# Shaping a minibinder against PhoU

Our target is the phosphate-specific transport system accessory protein PhoU, from Oceanospirillaceae: MQPQPEGFSRHISQQFNHELENIRTEMLAMGGIVERQVREAVRALTENNPQLAEESLQLDQQTNQMELSIDDQCTKTIAIRQPTASDLRLIVSISRSVSDLERIGDEASRICKHAIEIYNSGEKPQGYHEVRHISTLVTEMVSDVLTAFARRDLSMAYRVAKQDIRVDTEYRSAMRTLVTYMMEDPHSISVVLNIMWVLRSLERIGDHAHNLAEHLIYQVSGSDVRHQTLKSIKQALRDNSPDDELDLNPNSE

Our starting point is this 93-residue minibinder: DDDDDDDDRRDDDEIEDRLLEILEKLYKRAKKSPGDESAKLLKILKKGLRLMADLGFLSDFDDEELKGIDGDDDDEFVEVLERILARFRRRRR

Predicted complex (target, then binder):
């Protein structure tokens, strides 16, 4: 049976919803590849395995192309559909998110290059414990923020933003430890500087995962919380969420 | 919370000071070293100074003061390094 004339209008609206869902699905697929880039880059370093670094570097070309394709789809959808309100916020948040995902991939590529340099040096630097620790935190942030996007889970997004503060604290502690290693063993300065560059890239990946959390908060709540404090983010979530759905207790910090 | 920001700034200042001490010692050694060793030390100095720039520790220097930090001209790099180390020594007095 053919639908009523309203079914004709509903069909057009369903096509637009499929376009939005496809753009969102492609952003999440890009995120999965970027997450793999980070994991392989860290393993290449900590396992002294340059083949993993080469594999991660090869994925970067794919994610760069995915960014361009998704941005093109976002632009065309805005031009053709002229979306408003939450649909526009979804497209804007995705466009911003693929930029941060591409930058995470760039940082993973930088880690790969340092891992290859360290492998070629034949030196075994101090600092791998610090790298493994911080990389675990940062990799979890990337995984969690992508899951938060998939589920539209604002509590999870808030926890990612909160975790970035811990990453910053651990990063500074690790940098002080590495400086001490260099002062104690001047022959290690070159290789430890490579480890410091790796830690810098990991800290930047955490920053971009934090940005992704902010993009999701904007998408769902309409509050643009970029570059704001955790207190401001918590307040934005209270203003736009049912009281019983979020753990926003100040003591949970 | 303001206390947390002060701790971060103090940690950054400590890391900055230690890195500058390391770079100053490497530079003194490079000046005393034969050409091959001096060239190796210069590559390490570039890696370290460029990391300090990336960390934001050189934000007090303007673009003209940092001209040559990223380029291939070793004489320009040494001029930048000496300028930075001179300001570091003045701060420690």
């Amino acid at each position: 049976m053919q639908p009523q004339p309203e079914g004709f209008s509903r069909h057009i609206s369903q096509q637009f919803n499929h376009e939005l869902e496809n753009i969102r699905t492609e952003m999440l697929a890009m995120g999965g590849i970027v997450e793999r880039q980070v994991r392989e880059a860290v393993r290449a370093l900590t396992e002294n395995n340059p083949q993993l670094a080469e594999e991660s570097l090869q994925l970067d070309q794919q994610t760069n192309q995915m960014e361009l394709s998704i941005d093109d789809q976002c632009t065309k959808t805005i031009a053709i559909r002229q979306p408003t309100a939450s649909d526009l916020r979804l497209i804007v948040s995705i466009s911003r998110s693929v930029s941060d995902l591409e930058r995470i991939g760039d940082e993973a590529s930088r880690i790969c290059k340092h891992a290859i340099e360290i492998y070629n040096s034949g030196e075994k630097p101090q600092g791998y414990h610090e790298v493994r620790h911080i990389s675990t935190l940062v990799t979890e942030m990337v995984s969690d923020v992508l899951t938060a996007f998939a589920r539209r889970d604002l509590s999870m997004a808030y926890r990612v933003a909160k975790q970035d503060i811990r990453v910053d604290t651990e990063y500074r502690s690790a940098m002080r430890t590495l400086v001490t290693y260099m002062m104690e063993d001047p022959h290690s300065i070159s290789v430890v500087l490579n480890i410091m560059w790796v830690l810098r890239s990991l800290e930047r990946i955490g920053d971009h995962a934090h940005n992704l959390a902010e993009h999701l908060i904007y998408q769902v709540s309409g509050s643009d919380v970029r570059h704001q404090t955790l207190k401001s983010i918590k307040q934005a979530l209270r203003d736009n969420s049912p009281d019983d759905e979020l753990d926003l207790n100040p003591n949970s910090e | 919370d303001d206390d947390d920001d002060d701790d971060d700034r103090r940690d950054d200042d400590e890391i900055e000071d230690r890195l500058l001490e390391i770079l100053e010692k490497l530079y003194k050694r490079a000046k005393k070293s034969p050409g091959d060793e001096s060239a190796k030390l210069l590559k390490i100095l570039k890696k370290g100074l460029r990391l300090m720039a990336d960390l934001g520790f050189l934000s007090d220097f303007d673009d003209e003061e940092l001209k040559g930090i990223d380029g291939d001209d070793d004489d320009e790099f040494v001029e930048v390094l000496e300028r930075i180390l001179a300001r570091f020594r003045r701060r420690r007095r």

Let's begin with the site, a helical surface of PhoU. Its hydrophobic middle includes M175, V179, M182, M183, I189, L193, M196 and W197. Around that lie the target's arginines R172, R176, R200 and R204, the polar S190 and N194, and the acidic E117. The binder covers this surface with two helices, and all mutations are in the binder.

Every structure and outcome here is computed rather than measured, with effects on binding predicted by assessing modelled interfaces.

## 1. Positions 22, 29 and 47

We mutate I to M at position 22, R to V at position 29 and K to Y at position 47. In the first helix, I22 rests against the target's M182, M183 and I189, while R29 has no lasting contact. In the second, K47 forms a salt bridge with target E117, lies along L193 and hydrogen-bonds to N194.

The predicted effect is strongly negative, so we keep the starting design. M22 has the same partners and V29 still has none, but Y47 now meets the target's H114, N194 and W197. Its position loses the salt bridge, and binder D8 also lets go of target R172. Removing the lysine is a plausible cause, though we cannot separate the mutations.

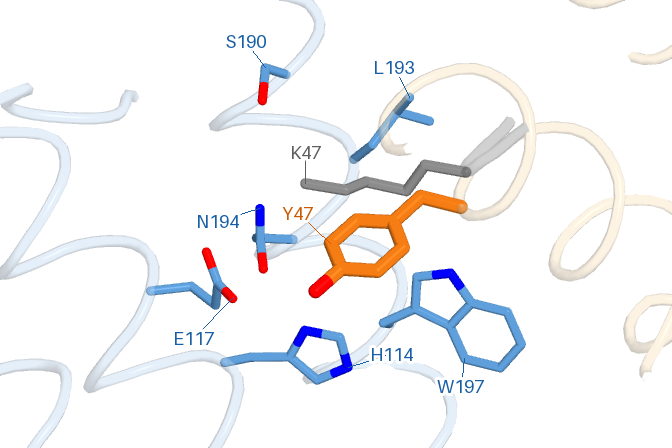
K to Y at position 47, with the old side chain gray, the new one orange and target residues such as E117, N194 and W197 blue. In every panel, a dashed line is a polar contact in that particular model; the text goes by what most predictions agree on, which may be fewer bonds.

## 2. Positions 12, 47 and 51

Next come D to P at position 12, K to H at position 47 and L to Y at position 51. D12 pairs with target R172 and K47 with target E117, while L51 sits against the target's M196 and W197.

Here the predicted effect is very negative, and the design is dropped. P12 has no steady partner, H47 only grazes the target, and Y51 keeps the leucine's neighbours while hydrogen-bonding to target Y171. Lost salt bridges, a proline straining the helix or a crowded tyrosine could each contribute.

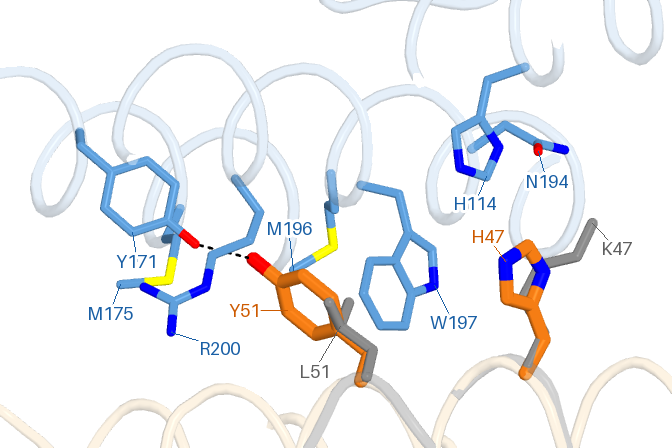
K to H at position 47 and L to Y at position 51, near target Y171, N194, M196 and W197.

## 3. Position 8

Now consider a charge reversal, D to R at position 8. This first-helix aspartate leans on target R172 and forms a salt bridge with it.

The predicted effect is neutral, so D8 stays. R8 remains against R172 despite their like charges and finds a salt bridge with target D168. One pairing probably compensates for the other.

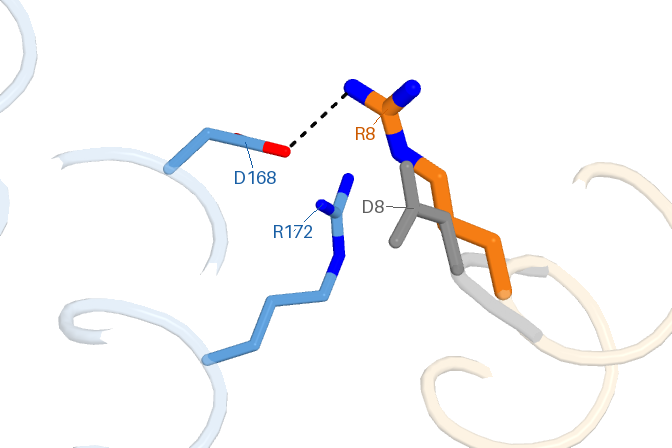
D to R at position 8, beside target D168 and R172.

## 4. Position 11

One turn along, we mutate D to E at position 11, where the aspartate pairs with target R176.

The prediction hardly moves, and neither does the running best. E11 makes the same salt bridge, suggesting that either length of acid can reach this flexible arginine.

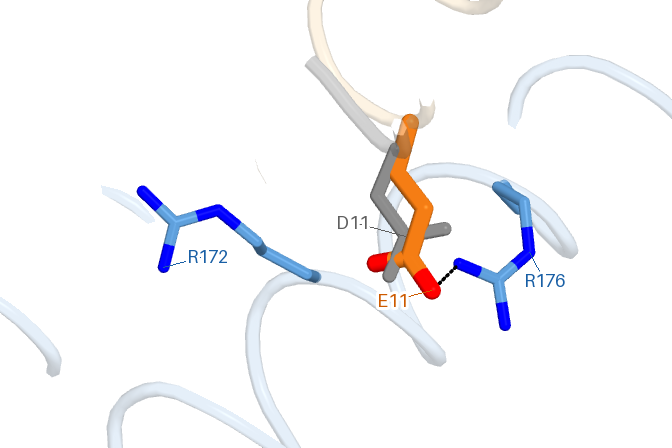
D to E at position 11, beside target R172 and R176.

## 5. Positions 8, 15 and 47

This design combines D to W at position 8, I to E at position 15 and K to Y at position 47. D8 and K47 pair with target R172 and E117 respectively, and I15 touches the target's M175 and R176.

We get a negative predicted effect and discard the set. W8 lies against target R172 and R176, E15 loses target M175, and Y47 meets target N194 and W197. Binder K43 takes over E117, while binder L19 slips off target M196. Thinner hydrophobic contact may be part of the cost, but no mutation is isolated.

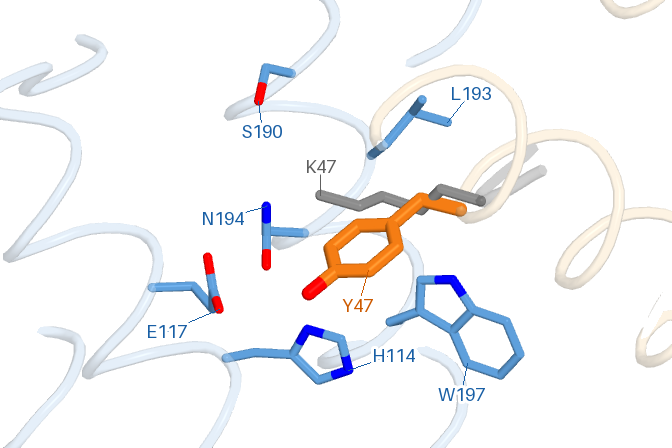
K to Y at position 47, among target E117, L193, N194 and W197.

## 6. Position 44

In the second helix, we mutate I to T at position 44. The isoleucine rests against target S190.

The predicted effect is positive, making this the running best. T44 touches the same serine, so its contacts don't explain the gain. Perhaps a smaller, more polar side chain suits that polar neighbour.

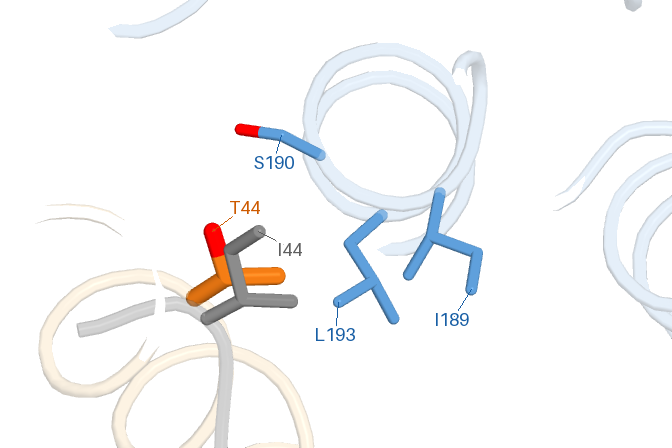
I to T at position 44, near target I189, S190 and L193.

## 7. Positions 7, 8 and 50

With T44 in place, we try D to E at position 7, D to K at position 8 and R to E at position 50. D7 has no regular partner, D8 touches target R172, and R50 just brushes target W197.

Together they have a negative predicted effect and are left behind. E7 and E50 engage no more than their predecessors, and K8 adds a salt bridge to target D168. Elsewhere, binder K47 loses a hydrogen bond that it makes to target S190 in the running best. That loss may matter, though we can't tell which mutation causes it.

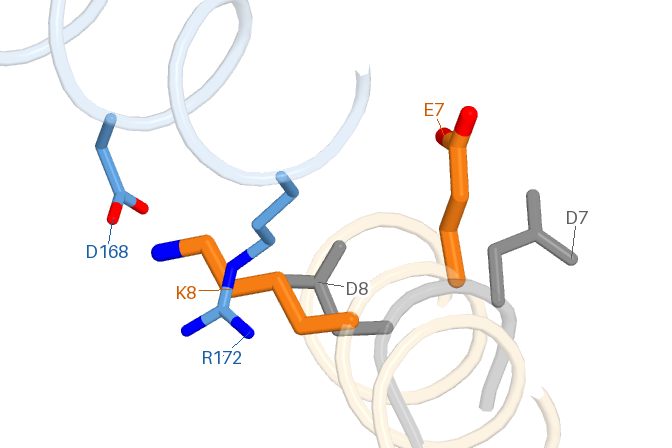
D to K at position 8 and D to E at position 7, with target D168 and R172.

## 8. Position 14

Now take E to S at position 14, a first-helix residue in marginal contact with target R176.

This is essentially neutral in the prediction, and we keep E14. S14 makes no steady contact, and binder D12 loses its salt bridge to target R172. Neither interaction seems essential.

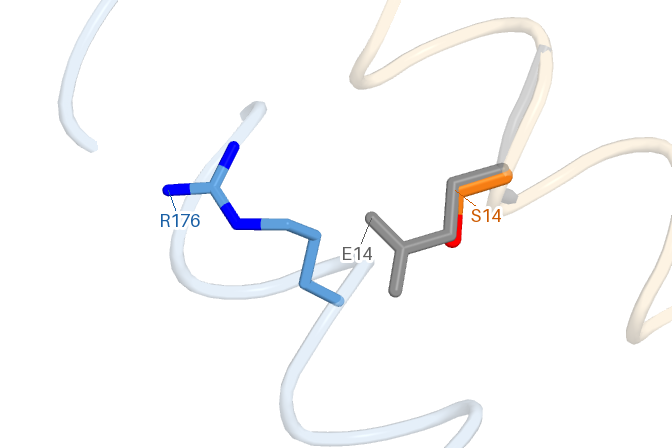
E to S at position 14, near target R176.

## 9. Position 8

We return to D to R at position 8, now alongside T44. Here the aspartate lies against target R172.

Again the predicted effect is negligible, leaving the running best unchanged. R8 pairs with target D168 while staying close to R172, so attraction and repulsion may roughly cancel.

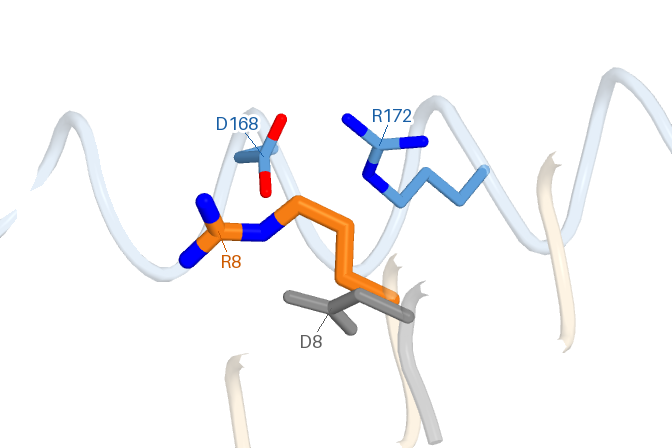
D to R at position 8, with target D168 and R172.

## 10. Position 11

We also revisit D to E at position 11, where the aspartate still pairs with target R176.

The predicted effect is neutral, and the mutation is not adopted. This time E11 loses the salt bridge and merely skims target R172, which suggests that the bridge contributes little.

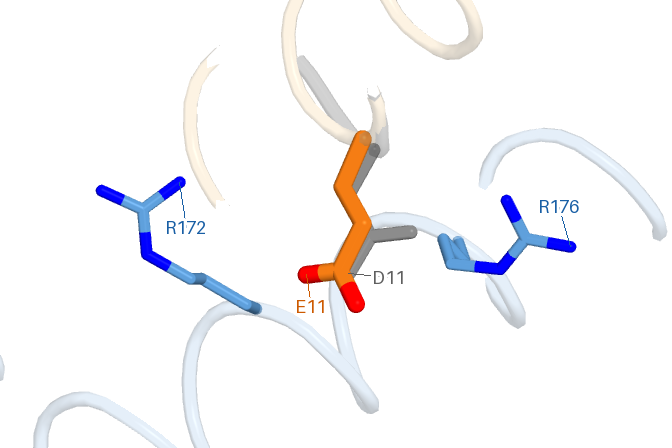
D to E at position 11, with target R172 and R176.

## 11. Positions 44, 54 and 55

Here we mutate T to W at position 44, D to E at position 54 and L to Y at position 55. T44 touches target S190. D54 lies against target W197 and pairs with R200 and R204, while L55 contacts target M175 and R200.

A large negative predicted effect rules this design out. W44 reaches target I189 and hydrogen-bonds to S190, while binder I22 loses I189 and binder K47 loses its bond to S190. E54 gives up the salt bridge to target R200, and Y55 sits against target Y171 and M175. Every side chain grows, so added bulk may be displacing useful contacts.

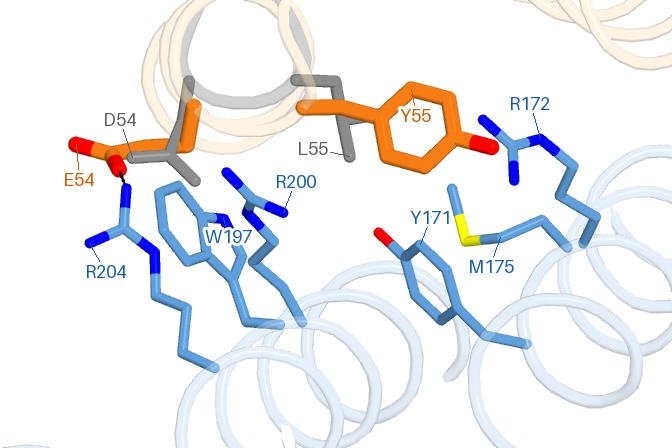
D to E at position 54 and L to Y at position 55, near target Y171, M175, R200 and R204.

## 12. Positions 11, 24 and 55

Our mutations are D to E at position 11, E to N at position 24 and L to M at position 55. D11 pairs with target R176, E24 has no steady contact, and L55 touches target M175 and R200.

For this set the predicted effect is positive, and it becomes the running best. E11 holds the salt bridge and also leans on target R172, N24 stays free of the target, and M55 keeps only M175. Since E11 alone is neutral, the gain probably involves the other mutations or the combination. Flexible methionine might settle against M175 more easily than leucine or tyrosine, but the contacts don't establish that.

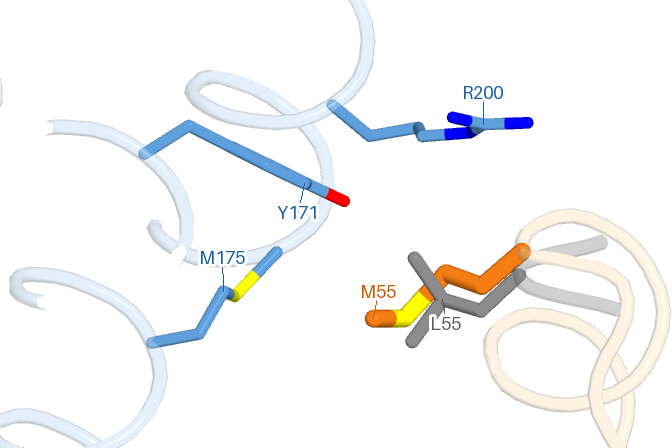
L to M at position 55, near target Y171, M175 and R200.

## 13. Position 19

Now we mutate L to Y at position 19. This first-helix leucine nestles against the target's V179 and M196.

The predicted effect is sharply negative, so L19 stays. Y19 makes only glancing contact with target V179, L193 and M196, and binder K47 loses its hydrogen bonds to target S190. The large, polar-tipped ring probably fits this hydrophobic spot poorly and disturbs the neighbouring helix.

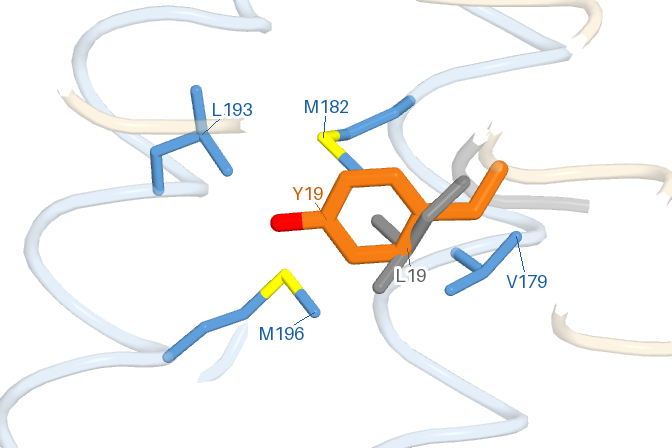
L to Y at position 19, among target V179, M182, L193 and M196.

## 14. Position 54

Consider D to N at position 54. The aspartate touches target W197, forms salt bridges with R200 and R204, and shares a backbone hydrogen bond with R200.

We see little predicted effect either way, and D54 remains. N54 loses the salt bridges but keeps W197 and the backbone bond, adding a hydrogen bond to target R200. Binder M55 also gains contact with R200. Shape and hydrogen bonding may therefore stand in for charge here.

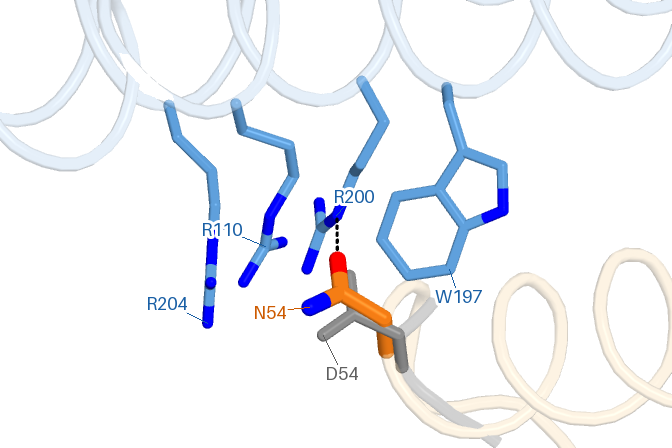
D to N at position 54, near target W197, R200 and R204.

## What the predictions favor

The overall best is design 12, which carries T44 together with E11, N24 and M55: DDDDDDDDRREDDEIEDRLLEILNKLYKRAKKSPGDESAKLLKTLKKGLRLMADMGFLSDFDDEELKGIDGDDDDEFVEVLERILARFRRRRR

Its interface is modelled with confidence, and it is predicted to improve on the start.

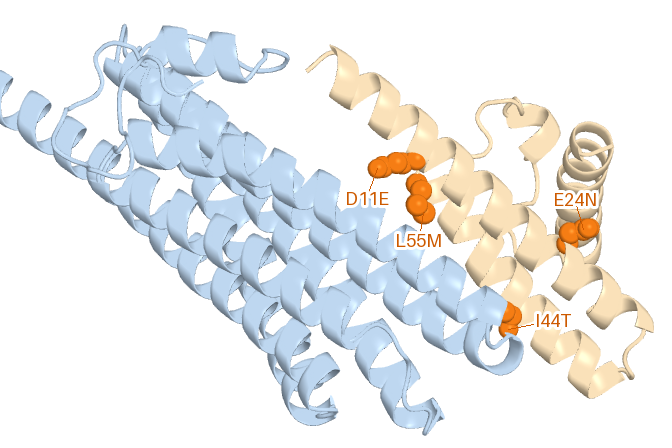
The whole final complex, with the target pale blue, the binder pale orange and side chains that differ from the start as orange spheres.

So what does PhoU want? The predictions favor aliphatic side chains over its hydrophobic middle, supplied by binder I15, L19, I22, L26 and L51, although only L19 is tested alone. They favor a small, polar threonine at 44, and methionine at 55 as part of a combination. Lysine at 47 looks worth keeping, since it links the target's E117, S190 and N194. Every design replacing it fares worse, though always with other mutations present.

The charged rim is more forgiving. Acids at binder positions 8, 11, 12 and 54 face the target's arginines, yet arginine at 8 or asparagine at 54 makes little predicted difference. The clearest thing to avoid is tyrosine at 19. With less certainty, the predictions also discourage proline at 12, an acid at 15, and aromatic rings at 44, 47, 51 and 55.